Researcher: An asparagine on one of the target's strands sits where two loops of a nanobody meet. The target is a pyrimidine/purine nucleoside phosphorylase from Gammaproteobacteria.

Its sequence is: MPEINQYFDGQVVSIAYQGEHLATTVGVMQSGRYTFNTTQHETMSIIDGEVRVKFAQHTEFTRFSSGSQFQVEADSQFDIEVLRPSAYLCTYS

The starting nanobody is: QVQLQESGGGLVQAGGSLRLSCAASGSVSRIVATGWYRQAPGKQRELLASINRRGLTSYADSVKDRFTISRDNAKNTVYLQINSLKPEDTAVYYCNSDVSKSPLVHVEYWGQGTQVTVSS

In silico complex, binder last:
């Protein structure tokens, strides 16, 4: 049975499963600002939506919209500003 | 399997400071990150600061010049130093831990909160 994650009082929800090549989560985020903390290296693909991301120890946000992706190191964090309800896919490596 | 207990709140005059504590017990080795939130009556919870197990920190823009998050690993305790307090900082302050149950599955745990009241 796929595992469900809820973050930030239910404002971010994801479903975890084993993808063909990598462990994967698919999720949705309501608009808002969140801080995510990683344990593994993640590649986050924005499927539908628009976000701004500030990586650890960076001072500025970078914009990512539908069809774009970014990577975050293991044991790191990023701040994300979700401009409108957005869907994403993360792979873990 | 993680319990969080906040402490350190109270009544303080504007311009004052408090240090909030979040003591964790249980499966503490599985904690990925701890954050501080606050909630004023009638408002949504607001993330203020976060610290992960490597010591990386993040702050909400509204508080980053006045609040400092830190951790004492020996005591399994995360602190929030809150300085230059204003009446609008009045709220219940909650700590929250992101706990890894498995590589892809996380669960959030919340403390019961500690009241901070800032008088003018």
């Amino acid at each position: 049975m796929p595992e469900i994650n809820q973050y930030f009082d239910g404002q971010v929800v994801s479903i975890a499963y084993q993808g063909e090549h990598l462990a994967t989560t698919v999720g949705v985020m309501q608009s808002g600002r969140y801080t995510f903390n990683t344990t593994q290296h993640e590649t986050m693909s924005i499927i539908d939506g628009e976000v701004r991301v500030k990586f650890a120890q960076h001072t500025e946000f970078t914009r990512f919209s539908s069809g774009s992706q970014f990577q975050v190191e293991a044991d790191s964090q990023f701040d994300i500003e979700v401009l409108r309800p957005s869907a994403y896919l993360c792979t873990y490596s | 399997q993680v319990q969080l207990q906040e402490s350190g709140g109270g009544l303080v005059q504007a311009g004052g400071s408090l240090r909030l504590s979040c003591a964790a017990s249980g499966s503490v080795s599985r904690i990925v990150a701890t954050g501080w939130y606050r909630q004023a009556p009638g408002k949504q919870r607001e993330l203020l600061a976060s610290i992960n197990r490597r010591g990386l920190t993040s702050y909400a823009d509204s508080v980053k010049d006045r609040f400092t998050i830190s951790r004492d690993n020996a005591k399994n305790t995360v602190y929030l130093q809150i300085n230059s307090l204003k009446p609008e900082d009045t709220a219940v302050y909650y700590c929250n831990s992101d706990v890894s149950k498995s590589p892809l599955v996380h669960v959030e745990y919340w403390g019961q909160g500690t009241q901070v009241t800032v008088s003018s």

How do they fit together?

Modeller: All the structures and binding outcomes here are computed predictions, not measurements. Numbering runs sequentially along each chain. That asparagine is the target's N37, touched by the binder's V32 and A33 in CDR1 and S50 and N52 in CDR2. CDR2 also meets the target's D75, S76, Q77 and D79, while CDR3 lies along the target's E3, N5 and Y7.

Researcher: What happens with S50N, in the binder's CDR2?

Modeller: The design is level with the start by the score, so serine stays. Both side chains pack on the target's T35 and hydrogen-bond to N37, and asparagine adds a bond to Q77. Elsewhere, binder N52 trades its packing on target N37 for a bond to the D75 backbone, and binder H106 loses its bond to target N5. The gains and losses may cancel.

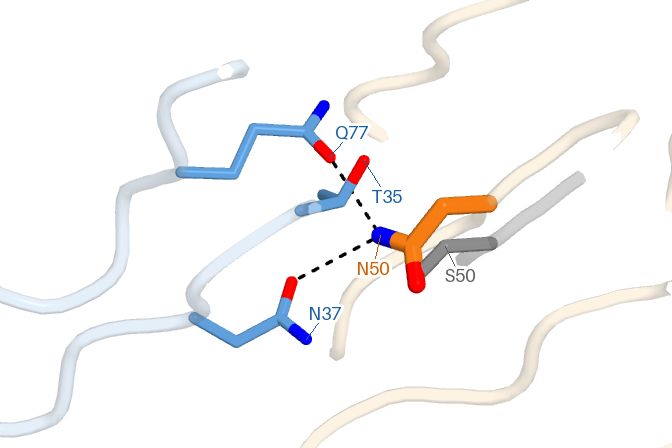
S50N beside target T35, N37 and Q77, with the old side chain gray, the new one orange and target residues blue. Throughout, dashed lines are the polar contacts of just the one model drawn; only those that persist from model to model count as bonds in the text.

Researcher: And N52D, in the same loop?

Modeller: By the score, it is far inferior to the start. Asparagine packs on the target's N37 and hydrogen-bonds to the S76 backbone, whereas the aspartate design has no reliable pose. Aspartate lacks the amide's hydrogen-bond donor and would put negative charge near the target's D75, either of which could be responsible.

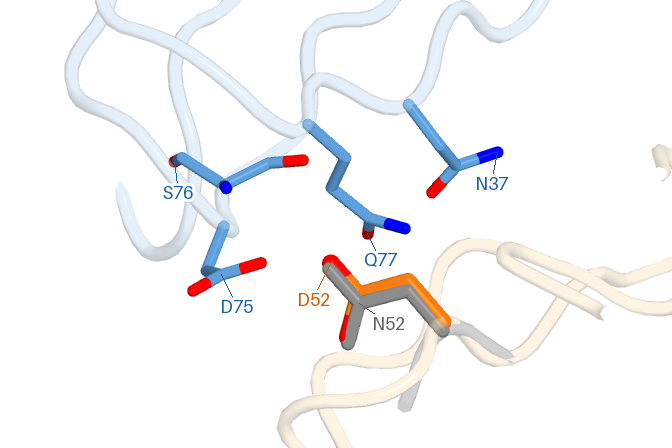
N52D laid onto the earlier design's pose, with target N37, D75, S76 and Q77.

Researcher: What about H106R, in CDR3?

Modeller: That design is superior by the score and becomes the current lead. Like histidine, arginine lies against the target's Y7 and makes a backbone hydrogen bond to N5. It also bonds to the backbone of N37. Its long side chain, tipped with hydrogen-bond donors, seems able to bridge two parts of the site.

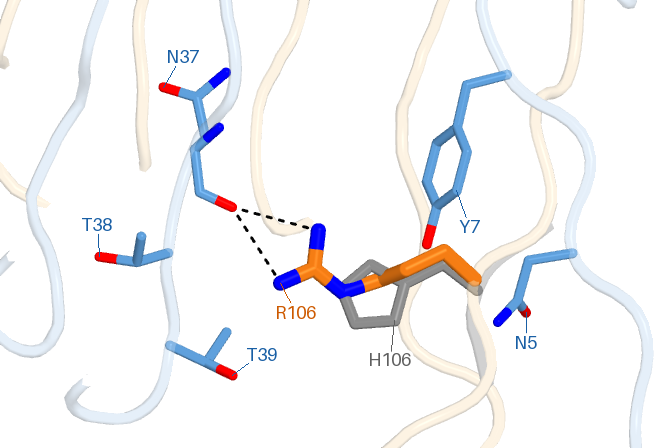
H106R with target N5, Y7, N37, T38 and T39.

Researcher: How does R106S compare?

Modeller: It is inferior to the current lead by the score. Serine keeps the backbone bond to the target's N5, but replaces the packing on Y7 with a hydrogen bond and loses the link to N37. It is probably too short to span them.

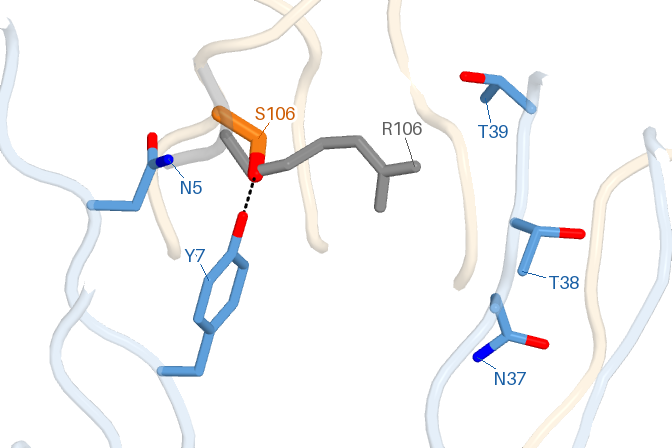
R106S with target N5, Y7, N37, T38 and T39.

Researcher: What does D98K do, near the start of CDR3?

Modeller: The score marks it as far inferior, and aspartate stays. Aspartate only grazes the target's Y7, yet with lysine the complex cannot be placed with confidence. So slight a contact doesn't explain the drop, though the position may have trouble accommodating a long, positive side chain.

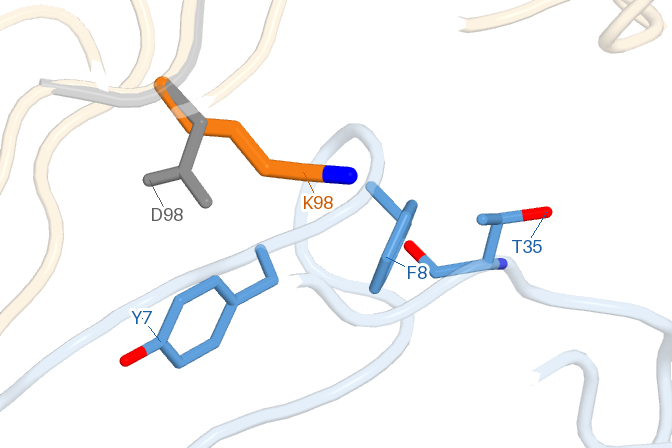
D98K laid onto the earlier design's pose, with target Y7, F8 and T35.

Researcher: And R106K?

Modeller: Lysine is inferior by the score, so arginine remains. The bond to the target's N37 backbone survives, but the Y7 packing and the backbone bond to N5 disappear. Binder L104 and V105 gain packing on target T25 and N5 respectively, while L104 and E108 lose bonds to target N5 and D9. Positive charge alone appears insufficient, and arginine's flat guanidinium group may sit better against the tyrosine ring.

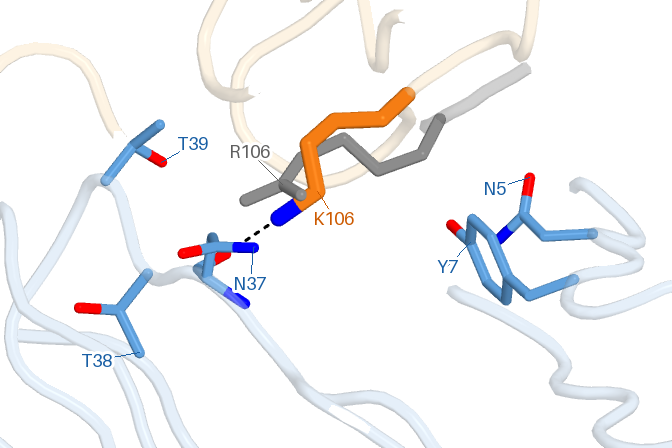
R106K with target N5, Y7, N37, T38 and T39.

Researcher: What comes of P103V, also in CDR3?

Modeller: It roughly ties with the current lead by the score and isn't kept. Proline makes only marginal contact with the target's Q40 in this comparison, while valine packs on Q40 and Y92. Binder L104 gains contact with target Y17 and T24, and binder E108 loses its bond to the target's D9 backbone. The extra packing brings no net predicted benefit.

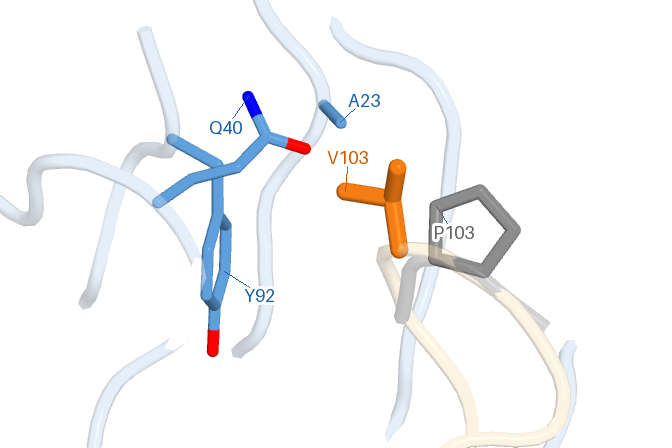
P103V with target A23, Q40 and Y92.

Researcher: How does D98Q fare?

Modeller: By the score it is superior, making it the current lead. Glutamine rests against the target's Y7, which aspartate hardly reaches, and binder L104 picks up target T25. A neutral amide with one more carbon of reach plausibly suits the aromatic ring better than a short acid does.

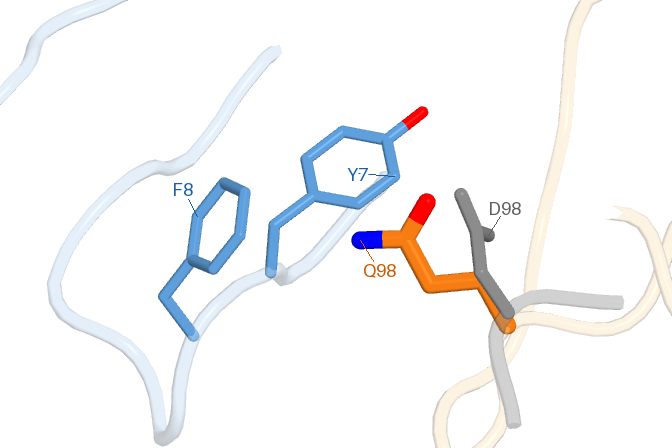
D98Q with target Y7 and F8.

Researcher: What about P103I and L104S together, in CDR3?

Modeller: The pair is superior by the score, and both mutations carry forward. Proline's backbone bond to the target's Q40, present in the preceding lead, gives way to isoleucine packing on Q40 and Y92. Serine keeps leucine's backbone bond to N5 and its contact with Y92, but gives up A16, A23 and T25. Binder S58 gains packing on target T35, and binder E108 loses its bond to target D9. Moving the hydrophobic bulk one position along may help the loop settle, but neither mutation can be credited alone.

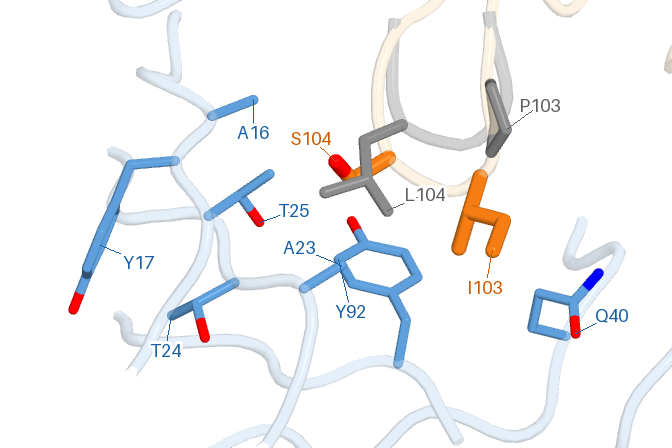
P103I and L104S with target A16, Y17, A23, T24, T25, Q40 and Y92.

Researcher: And K101R, in that same loop?

Modeller: The score is essentially unchanged, and lysine stays. Each forms a salt bridge with the target's E3, so either positive group seems to serve.

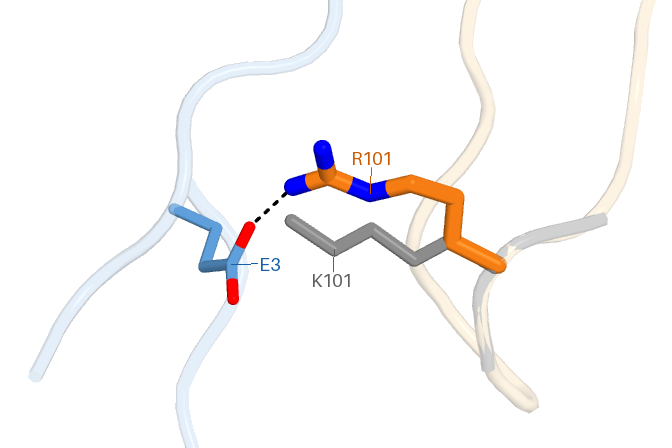
K101R with target E3.

Researcher: What happens with A33Q, in the binder's CDR1?

Modeller: This design is far inferior to the current lead by the score. Alanine simply packs on the target's N37, and glutamine adds hydrogen bonds to both its side chain and its backbone. However, binder S50 loses its own bond to N37 and its packing on T35. The larger side chain probably crowds out its neighbour, at a cost the new bonds don't repay.

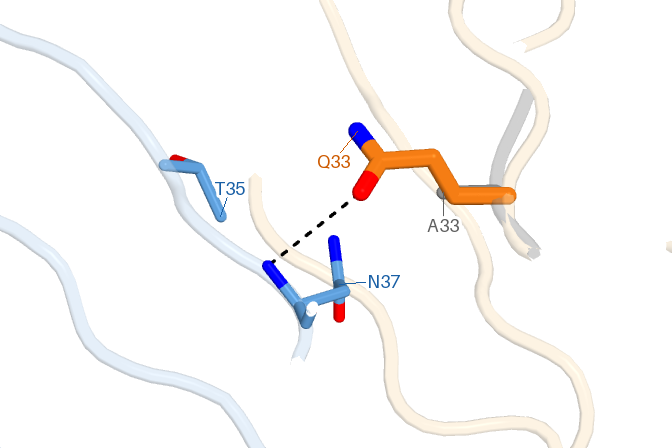
A33Q with target T35 and N37.

Researcher: How about L56H, in CDR2?

Modeller: Histidine is inferior by the score, so leucine is retained. Both lie against the target's S76 and Q77 and make a backbone bond to Q77. The visible loss is nearby, where binder R54 no longer bonds to the target's D75 backbone. The ring may nudge the loop, but the contacts offer only a partial explanation.

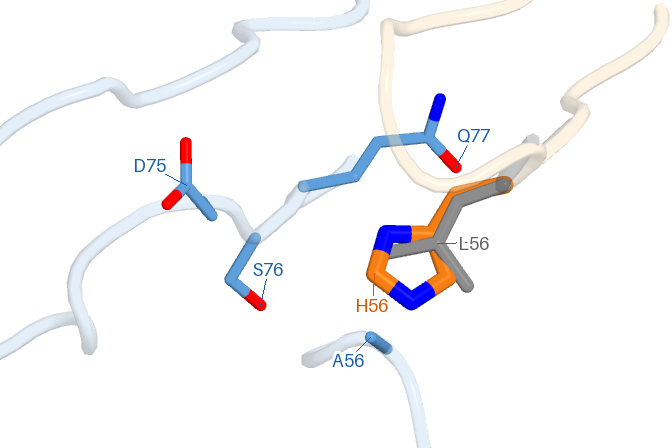
L56H with target A56, D75, S76 and Q77.

Researcher: What does Q98R give?

Modeller: A design that is far inferior by the score. Glutamine packs on the target's Y7, while arginine leaves no dependable pose. Lysine behaves similarly here, which suggests that long, positive side chains fit poorly, perhaps because binder R106 already lies against the same tyrosine.

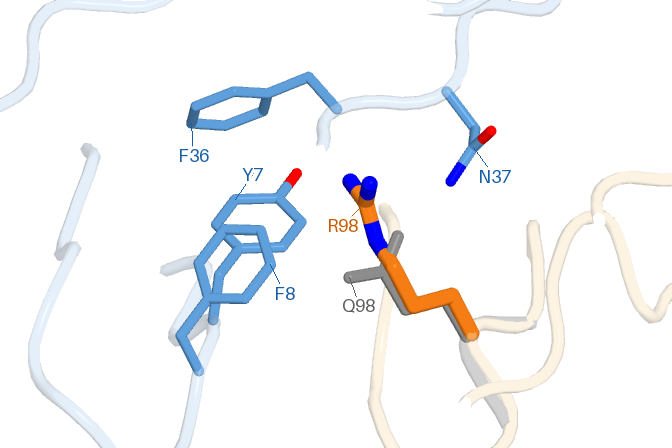
Q98R laid onto the earlier design's pose, with target Y7, F8, F36 and N37.

Researcher: And N52H, back in CDR2?

Modeller: It is superior by the score and takes over as the current lead. Histidine keeps the packing on the target's N37, adds packing on D75, and bonds to the backbone of T38 instead of S76. Binder R54 exchanges its bond to the D75 backbone for a salt bridge with that residue, while binder S58 loses contact with target T35. The ring likely fills the space more fully than asparagine, and unlike aspartate it can donate a hydrogen bond and brings no negative charge.

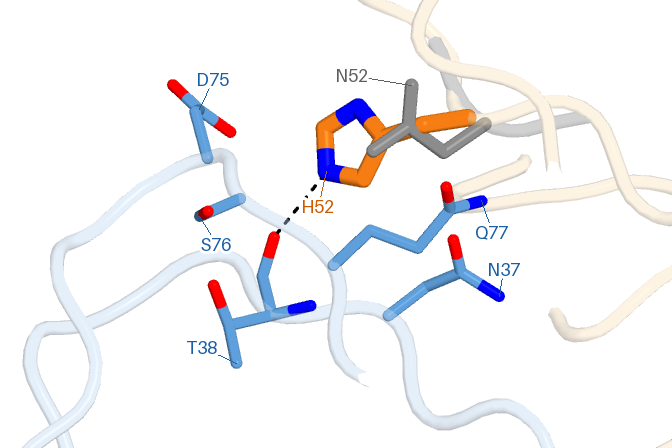
N52H with target N37, T38, D75, S76 and Q77.

Researcher: What about R54K, close by?

Modeller: By the score the two are comparable, and arginine stays. Lysine still packs on the target's D75 but loses the salt bridge. That bridge may be dispensable, possibly because binder R53 can also pair with D75.

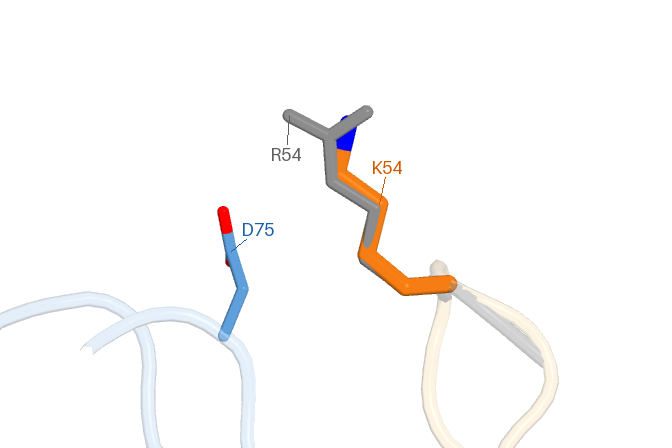
R54K with target D75.

Researcher: And S104G, in CDR3?

Modeller: It makes no real difference to the score, so serine is kept. Glycine gives up the packing on the target's Y92 but preserves the backbone bond to N5. In this version of the loop, the side chain seems to contribute little.

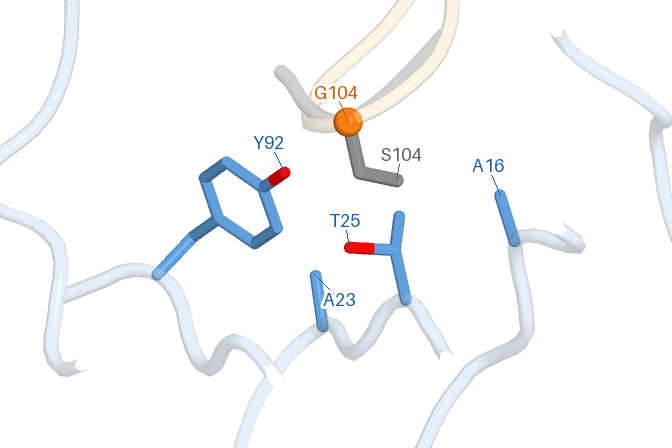
S104G with target A16, A23, T25 and Y92.

Researcher: Which design is best overall?

Modeller: The one combining N52H, D98Q, P103I, L104S and H106R. It is far superior to the start by the score, and its interface is predicted with confidence.

Its sequence is: QVQLQESGGGLVQAGGSLRLSCAASGSVSRIVATGWYRQAPGKQRELLASIHRRGLTSYADSVKDRFTISRDNAKNTVYLQINSLKPEDTAVYYCNSQVSKSISVRVEYWGQGTQVTVSS

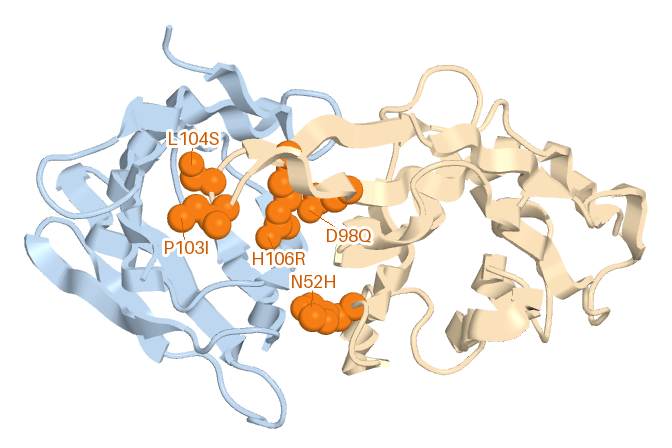
The whole final complex, with the target pale blue, the binder pale orange and side chains that differ from the start as orange spheres.

Researcher: So what does this target want from a binder?

Modeller: The predictions favor a close fit around the target's N37, with small residues at binder positions 33 and 50 and histidine at 52. At the target's Y7, they favor neutral glutamine at binder 98 and arginine at 106, which also reaches the N37 backbone. Hydrophobic isoleucine at binder 103, against target A23 and Q40 in the final model, is favored together with a small residue at 104. The backbones of binder 104 and 106 bond to target N5, and leucine at binder 56 covers target S76 and Q77.

Positive binder residues face the target's acids, with 101 at E3 and 53 and 54 at D75, and lysine and arginine score alike at 101 and 54. The predictions argue most strongly against aspartate at binder 52, lysine or arginine at 98, and the bulk of glutamine at 33. They also disfavor serine or lysine in place of arginine at 106, and histidine at 56.